# Mutating an antibody Fv against a DUF7205 domain-containing protein

Target, a DUF7205 domain-containing protein: MVEGQDYMRDYRGKELFINDIIALYYGFGGLETGRIVQIKNHRAKVEVTYSTGEKVMSKWKYGDCMVKLYD

Starting Fv, with heavy (HC) and light (LC) chains each numbered sequentially: VH: QVQLQQSGPRLVRPSQTLSLTCAISGDLLSSPNANWSWIRQSPSRGLEWLGRTLYKSGWQNKYAVSVESRITVNPDTSRNQFTLQLNSVTPEDTALYYCARRQGPLPEKEPKAYWGQGTLVTVSS VL: QSALTQPASVSGSPGQSITISCTGTSSGTVRSFFMHWYQQHPDKAPKVLLYEVFSRPSGVSSRFSGSKSGNTASLTISGLQAEDQADYHCQSEDMYGQAVFGGGTKLTVL

Backbone model:
């Protein structure tokens, strides 16, 4: 990974970068896919697209609630 | 602001049915993303989630395994309220009962719950 | 027995830091990778103090922090104040995603 970026790792220890597609678990049976749009202080904002087509921006999420879907 | 007002008896005899009502203001019972729950609290077991109803293409109920054979949660949209019925109570059902509205699991929102005032129900001969 | 184990009580003096643990047990079907914490003052309903192990809702002091290691989550209160005297509950999920609470911890501020 390039020096100077805020690092995040997913649940499996894979490094996460802006634009990575991830599965996001957010409790109580909630699982969505999304795209990392911002990483700061070991947390990320994720753009989630619901099945309705609605796009939302997540609250700050730690990487241990994510799994990177594509390398 | 969402407010939950509880009502129901404070004393119930063993083997009877405990019935509690939770009246809602500031929101609709059929509101999307709303999870209408009953939770109880006792010194011996702490907080226990009992069950909930929610509206998603019809009313959908889920109940804790420990009480699922005895519990019913009923929505009543005409009165904007929901009820707990717990059958065949024993003294072990003595607890402080809460209703709660929990915002559904959405990644863009902080978890938030609105709680009723609590009803202490004693099950005793 | 609860699927989540907390100490029954902890105590501390003003200004100190204290930690409350919450451990998933092998007797329950609990997903311990998410833990939430609730604060409950006497005669009040619980309120969310921390969610998803580390996160603070708006309006919760930075004196409250969370951590986890293995199957144990911890709530740490730094700079202990008299108003922190309350019951503290951890909450996780069972295998069906339904709420499971710990037995609760009474914090006494001496």

None of these binders was made or assayed; all structures and outcomes were computed.

## CDR-H3 and the surrounding loops

In step 1, the predicted affinity of the HC P107→T, LC P57→A variant rose above that of the start. The Fv had lacked a reliable pose, but now docked with HC T107 against target V56. LC A57 made no lasting contact. Removing either proline may have relaxed a loop, and both mutations entered the parent sequence.

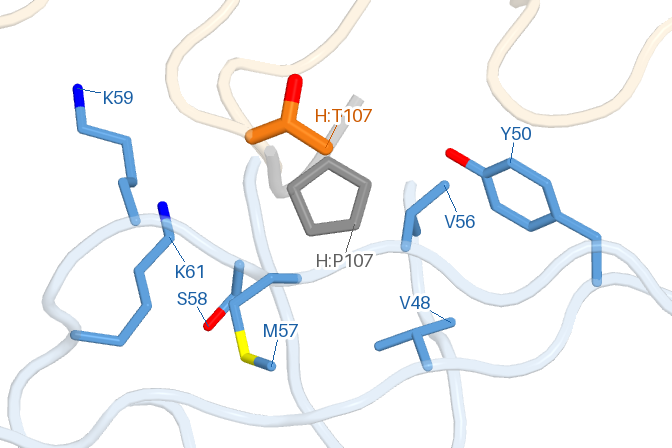
HC P107→T near target Y50, V56 and K59, with the old side chain gray, the new one orange and target residues blue. In every panel, a dashed line is a polar contact in that particular model; some don't hold up in repeat predictions, and the text doesn't count them.

Introduced in step 2, LC R31→I and LC M95→L were a predicted setback for binding and were dropped. Neither original residue had touched the target steadily, so the contacts did not explain why the variant could no longer be placed reliably.

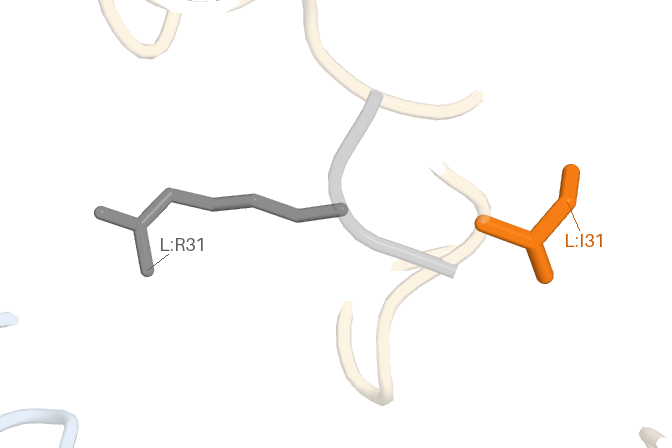
LC R31→I overlaid on the parent's pose, with no target residue close enough to draw.

Computed affinity following HC K56→W and LC F34→H in step 3 turned out far lower. The lysine had hydrogen-bonded to the target L31 backbone and paired with E32, while the phenylalanine had lain against target Y25, Y26 and G27. No convincing pose remained. Either tryptophan's bulk or histidine's more polar ring could have been responsible.

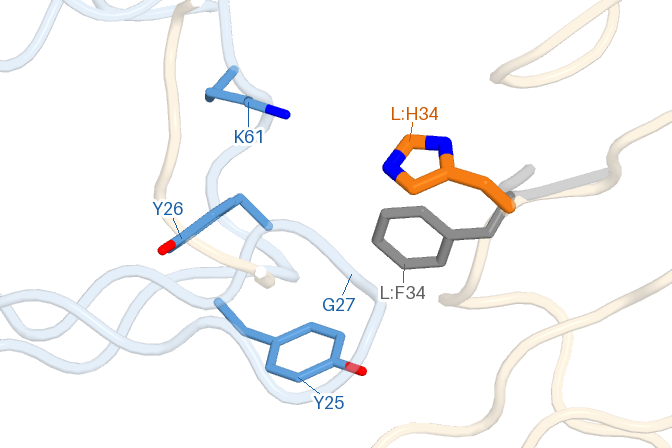
LC F34→H overlaid on the parent's pose beside target Y25, Y26 and G27.

Step 4 brought HC P32→A and HC G104→K, which greatly worsened modelled binding. The proline had rested on target Y50, and the glycine had grazed target Y26, G27 and F28. Docking became uncertain, perhaps because lysine needed room that glycine had not, although the proline's removal may also have mattered.

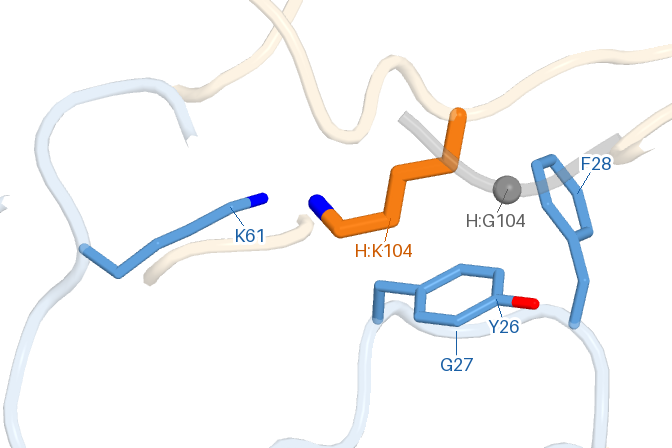
HC G104→K beside target Y26, G27, F28 and K61.

## CDR-L2

In step 5, the LC S55→D variant's predicted affinity climbed far above that of the parent sequence. Serine had made no steady contact, whereas aspartate formed a salt bridge with target K59, the likeliest source of the gain. Elsewhere, LC R31 reached target Y11, LC F34 reached target C65, and HC K56 exchanged its salt bridge with target E32 for a hydrogen bond to the G29 backbone. The mutation was kept.

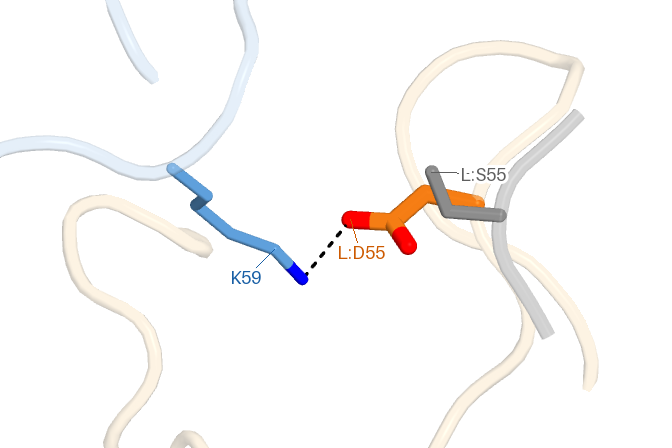
LC S55→D beside target K59, with the earlier binder overlaid on the new pose.

## Around target F28 and G29

Together in step 6, HC Q103→T and HC G104→E were a large setback for predicted binding. Threonine gave up glutamine's faint touch on target F28, and glutamate packed against target Y26, which glycine had only skimmed. HC N35 and HC R102 both lost their packing on target F28, suggesting that the altered loop disturbed its neighbours.

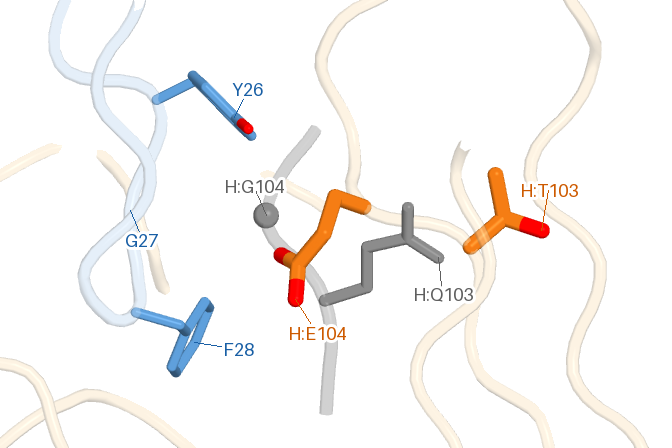
HC Q103→T and HC G104→E beside target Y26, G27 and F28.

Expected affinity after HC L54→Q and LC F33→A in step 7 came out higher. Leucine had only brushed target F28 and G29; glutamine hydrogen-bonded to the F28 backbone and lay against G29. An amide plausibly suited this exposed backbone, which a hydrocarbon cannot hydrogen-bond to. Alanine surrendered most of phenylalanine's contact with target D64. Both mutations joined the parent sequence, their separate effects unknown.

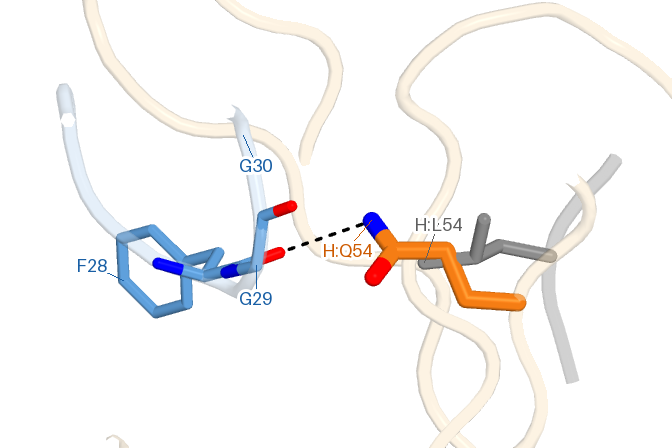
HC L54→Q beside target F28, G29 and G30.

Step 8 paired HC N35→E with LC F34→M, which sharply weakened modelled binding. Glutamate still touched target F28 but lost asparagine's hydrogen bond to its backbone, possibly because a carboxylate cannot donate one. Methionine contacted target G27 and F28 in place of Y25, G27 and C65. HC Q54 also lost its hold on target F28 and G29.

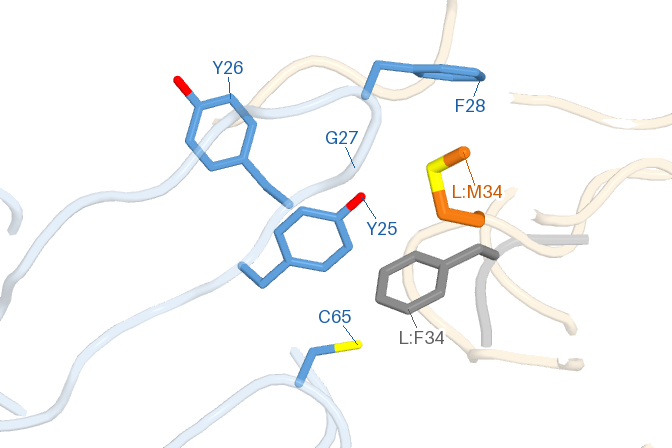
LC F34→M among target Y25, G27, F28 and C65.

In step 9, the HC K56→I variant's predicted affinity sank far below that of the parent sequence. Lysine's hydrogen bond to the target G29 backbone gave way to a glancing touch, and LC F34 came off target C65. This lone mutation suggested that the position needed a long side chain with a polar tip.

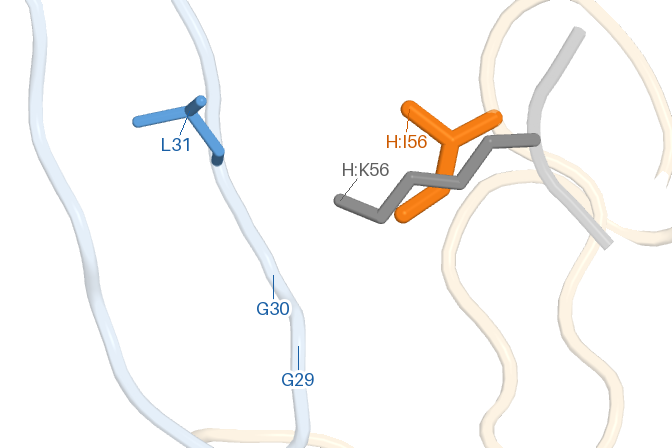
HC K56→I beside target G29, G30 and L31.

## The light chain at target Y11, Y25 and Y62

Introduced in step 10, LC R31→Q and LC F34→D were a severe setback for computed binding. Arginine had packed against and hydrogen-bonded to target Y11, and phenylalanine had covered target Y25, G27 and C65. The variant found no dependable pose. Aspartate probably suited that largely nonpolar patch poorly, though losing arginine could have contributed.

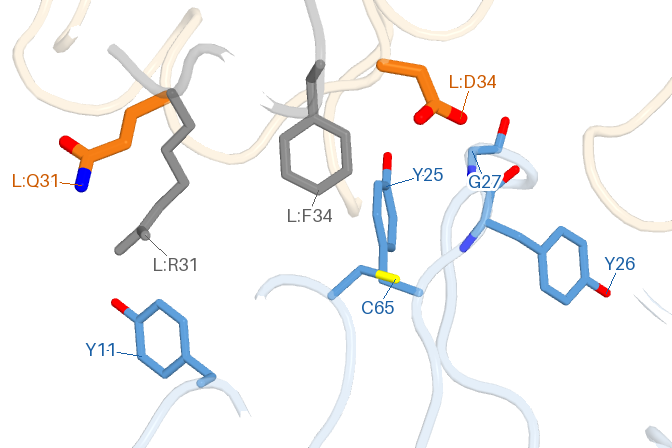
LC R31→Q and LC F34→D near target Y11, Y25, G27 and C65.

Predicted affinity following LC F54→Y in step 11 was essentially unchanged. Both rings merely grazed target Y62, so the hydroxyl apparently added little, although LC R31 gained a hydrogen bond to the target D64 backbone. The parent sequence kept phenylalanine.

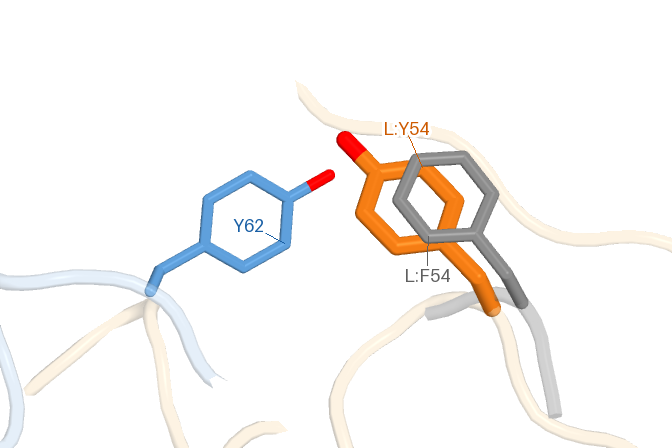
LC F54→Y beside target Y62.

Step 12 combined HC G104→T and LC F34→W, which greatly reduced expected binding. Threonine turned glycine's light touches on target Y26, G27 and F28 into packing and hydrogen-bonded to the Y26 backbone. Tryptophan covered target Y25, Y26 and G27 but not C65. Meanwhile, HC N35 lost its packing on target F28, and HC Q54 lost its contacts with target F28 and G29. The added bulk may have displaced more valuable interactions.

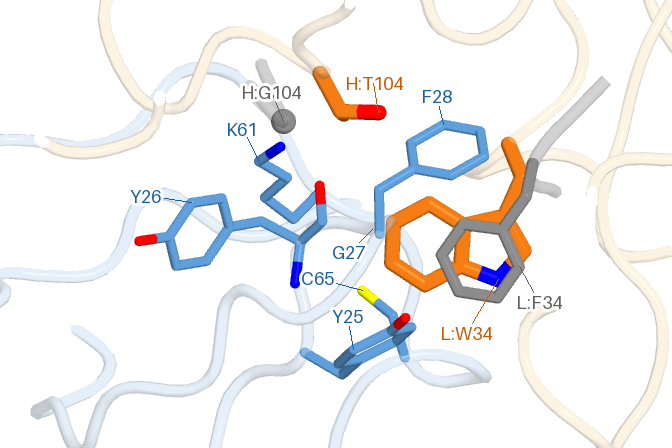
HC G104→T and LC F34→W among target Y25, Y26, G27, F28 and C65.

## CDR-H2, CDR-H3 and their light-chain neighbours

In step 13, the modelled affinity of the HC Q54→L, HC L106→V variant fell far below that of the parent sequence. Restoring leucine removed the amide that had bonded to the target F28 backbone. HC L106 had nestled against target Y26, V48 and Y50, with a backbone hydrogen bond to K59, and valine may have been too short for that hydrophobic cluster. No reliable pose emerged.

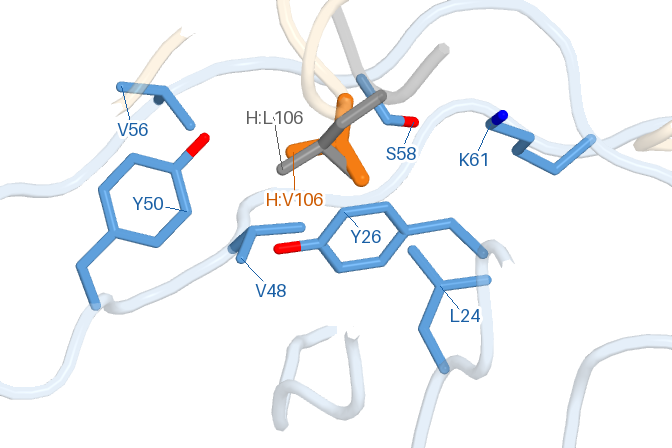
HC L106→V among target L24, Y26, V48 and Y50.

Made together in step 14, HC Q54→Y and HC P105→L were a major setback for predicted binding. Tyrosine leaned on target F28 without glutamine's hydrogen bond, while leucine retained proline's backbone bond to target K61. The pose shifted, breaking the bond from HC N35 to target F28 and the salt bridge from HC E108 to target K45. These polar losses probably outweighed the new contacts.

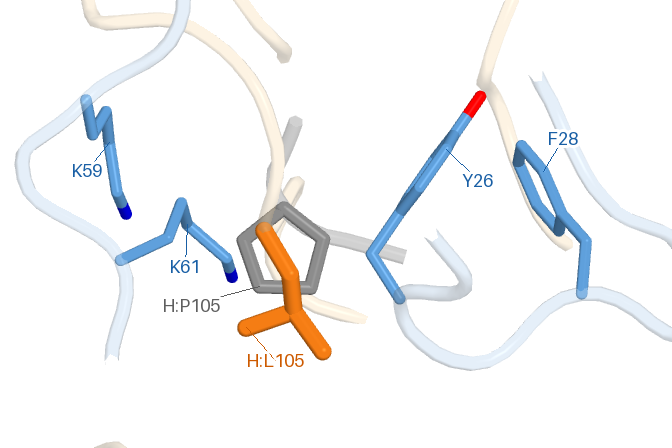
HC P105→L near target Y26, F28, K59 and K61.

Computed affinity after LC F34→Y in step 15 stayed about level. Tyrosine kept the packing on target Y25 and C65, though not G27, and LC R31 gained a hydrogen bond to the target D64 backbone. A six-membered aromatic ring seemed sufficient, with or without a hydroxyl. The mutation was not carried forward.

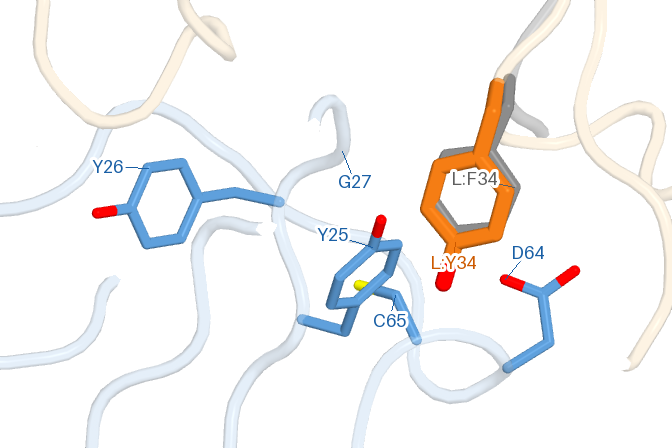
LC F34→Y beside target Y25, G27, D64 and C65.

Step 16 brought HC G104→E and HC E108→R, which made modelled binding much worse. HC E108 had formed a salt bridge with target K45 and lain against K59, so arginine probably faced repulsion from these lysines. Glutamate in place of glycine may also have crowded target Y26, G27 and F28. The variant had no trustworthy pose.

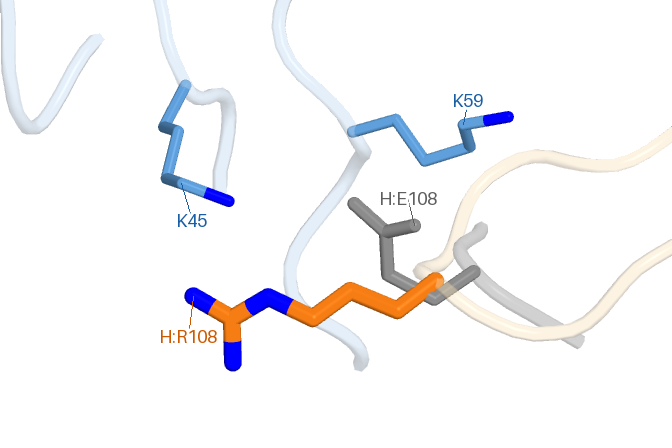
HC E108→R beside target K45 and K59.

In step 17, the predicted affinity of the HC K56→R, LC E93→V variant dropped far below that of the parent sequence. Arginine preserved lysine's bond to the target G29 backbone and added packing on G30 and L31. Valine scarcely reached target Y25 and lacked glutamate's hydrogen bonds to Y25 and the F28 backbone. HC Q54 also let go of target F28 and G29. The missing hydrogen bonds were a plausible cause, but arginine was never assessed alone.

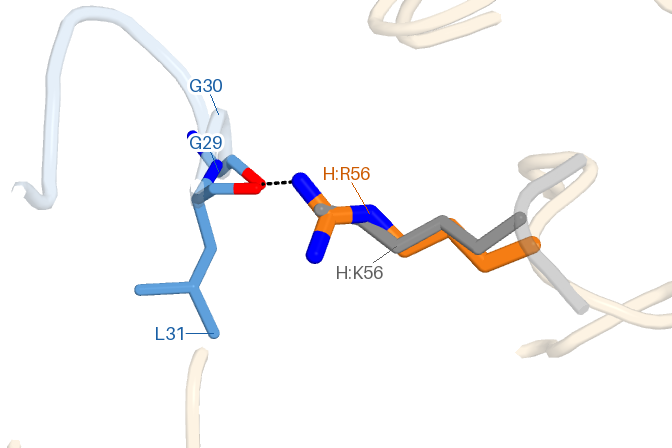
HC K56→R beside target G29, G30 and L31.

Introduced in step 18, HC Q54→H and LC A33→N were a large setback for expected binding. Where alanine had brushed target D64, asparagine packed against K61, Y62 and C65 and hydrogen-bonded to the Y62 backbone. Histidine touched target F28 but lost glutamine's bond to its backbone. HC N35 lost its own bond there, and HC R102 its packing. The light-chain gains apparently could not offset this looser grip.

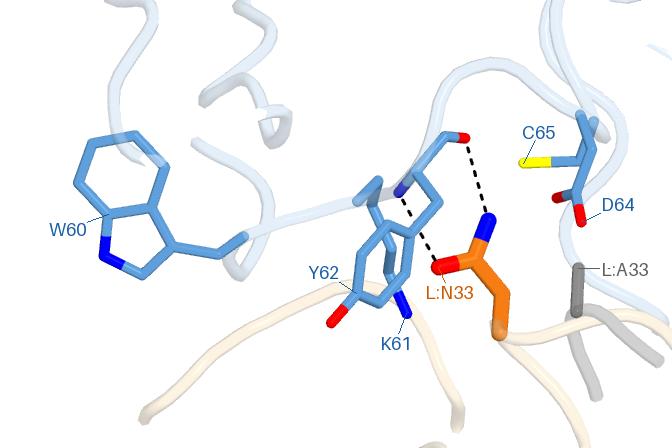
LC A33→N near target K61, Y62, D64 and C65, with the earlier binder overlaid on the new pose.

## The whole interface

The best design came from step 7 and was predicted to bind far better than the start. It carried HC L54→Q, HC P107→T, LC F33→A, LC S55→D and LC P57→A.

Final sequence: VH: QVQLQQSGPRLVRPSQTLSLTCAISGDLLSSPNANWSWIRQSPSRGLEWLGRTQYKSGWQNKYAVSVESRITVNPDTSRNQFTLQLNSVTPEDTALYYCARRQGPLTEKEPKAYWGQGTLVTVSS VL: QSALTQPASVSGSPGQSITISCTGTSSGTVRSAFMHWYQQHPDKAPKVLLYEVFDRASGVSSRFSGSKSGNTASLTISGLQAEDQADYHCQSEDMYGQAVFGGGTKLTVL

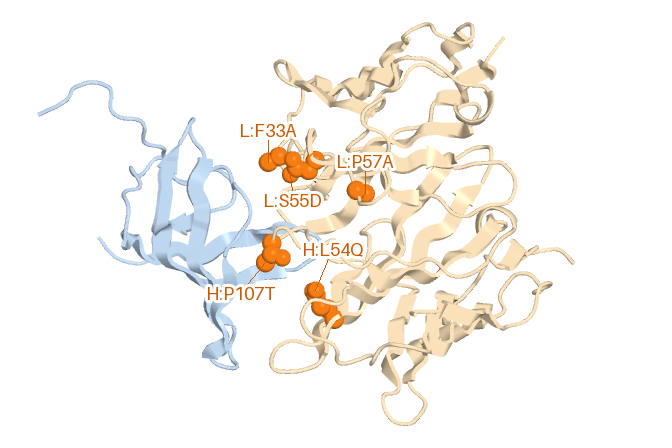
The final complex, with the target pale blue, the binder pale orange and the mutated side chains as orange spheres.

The predictions favored polar side chains around the backbone of target F28 and G29: amides at HC 35 and HC 54, lysine at HC 56 and glutamate at LC 93, with HC R102 and LC H36 packed against F28. They favored acids opposite the target's lysines, pairing HC E108 with K45, LC D55 with K59 and LC E52 with K61. The preferred packing came from HC L106 against target Y26, V48 and Y50, HC T107 against target V56, and phenylalanine or tyrosine at LC 34 against target Y25 and C65.

Single mutations supported LC D55, HC K56 and the tolerance for tyrosine at LC 34; the other preferences rested on paired mutations or contacts alone. Within that limit, the predictions argued against replacing HC G104, reversing the charge at HC 108, or trading the hydrogen bonds to target F28 and G29 for extra packing elsewhere.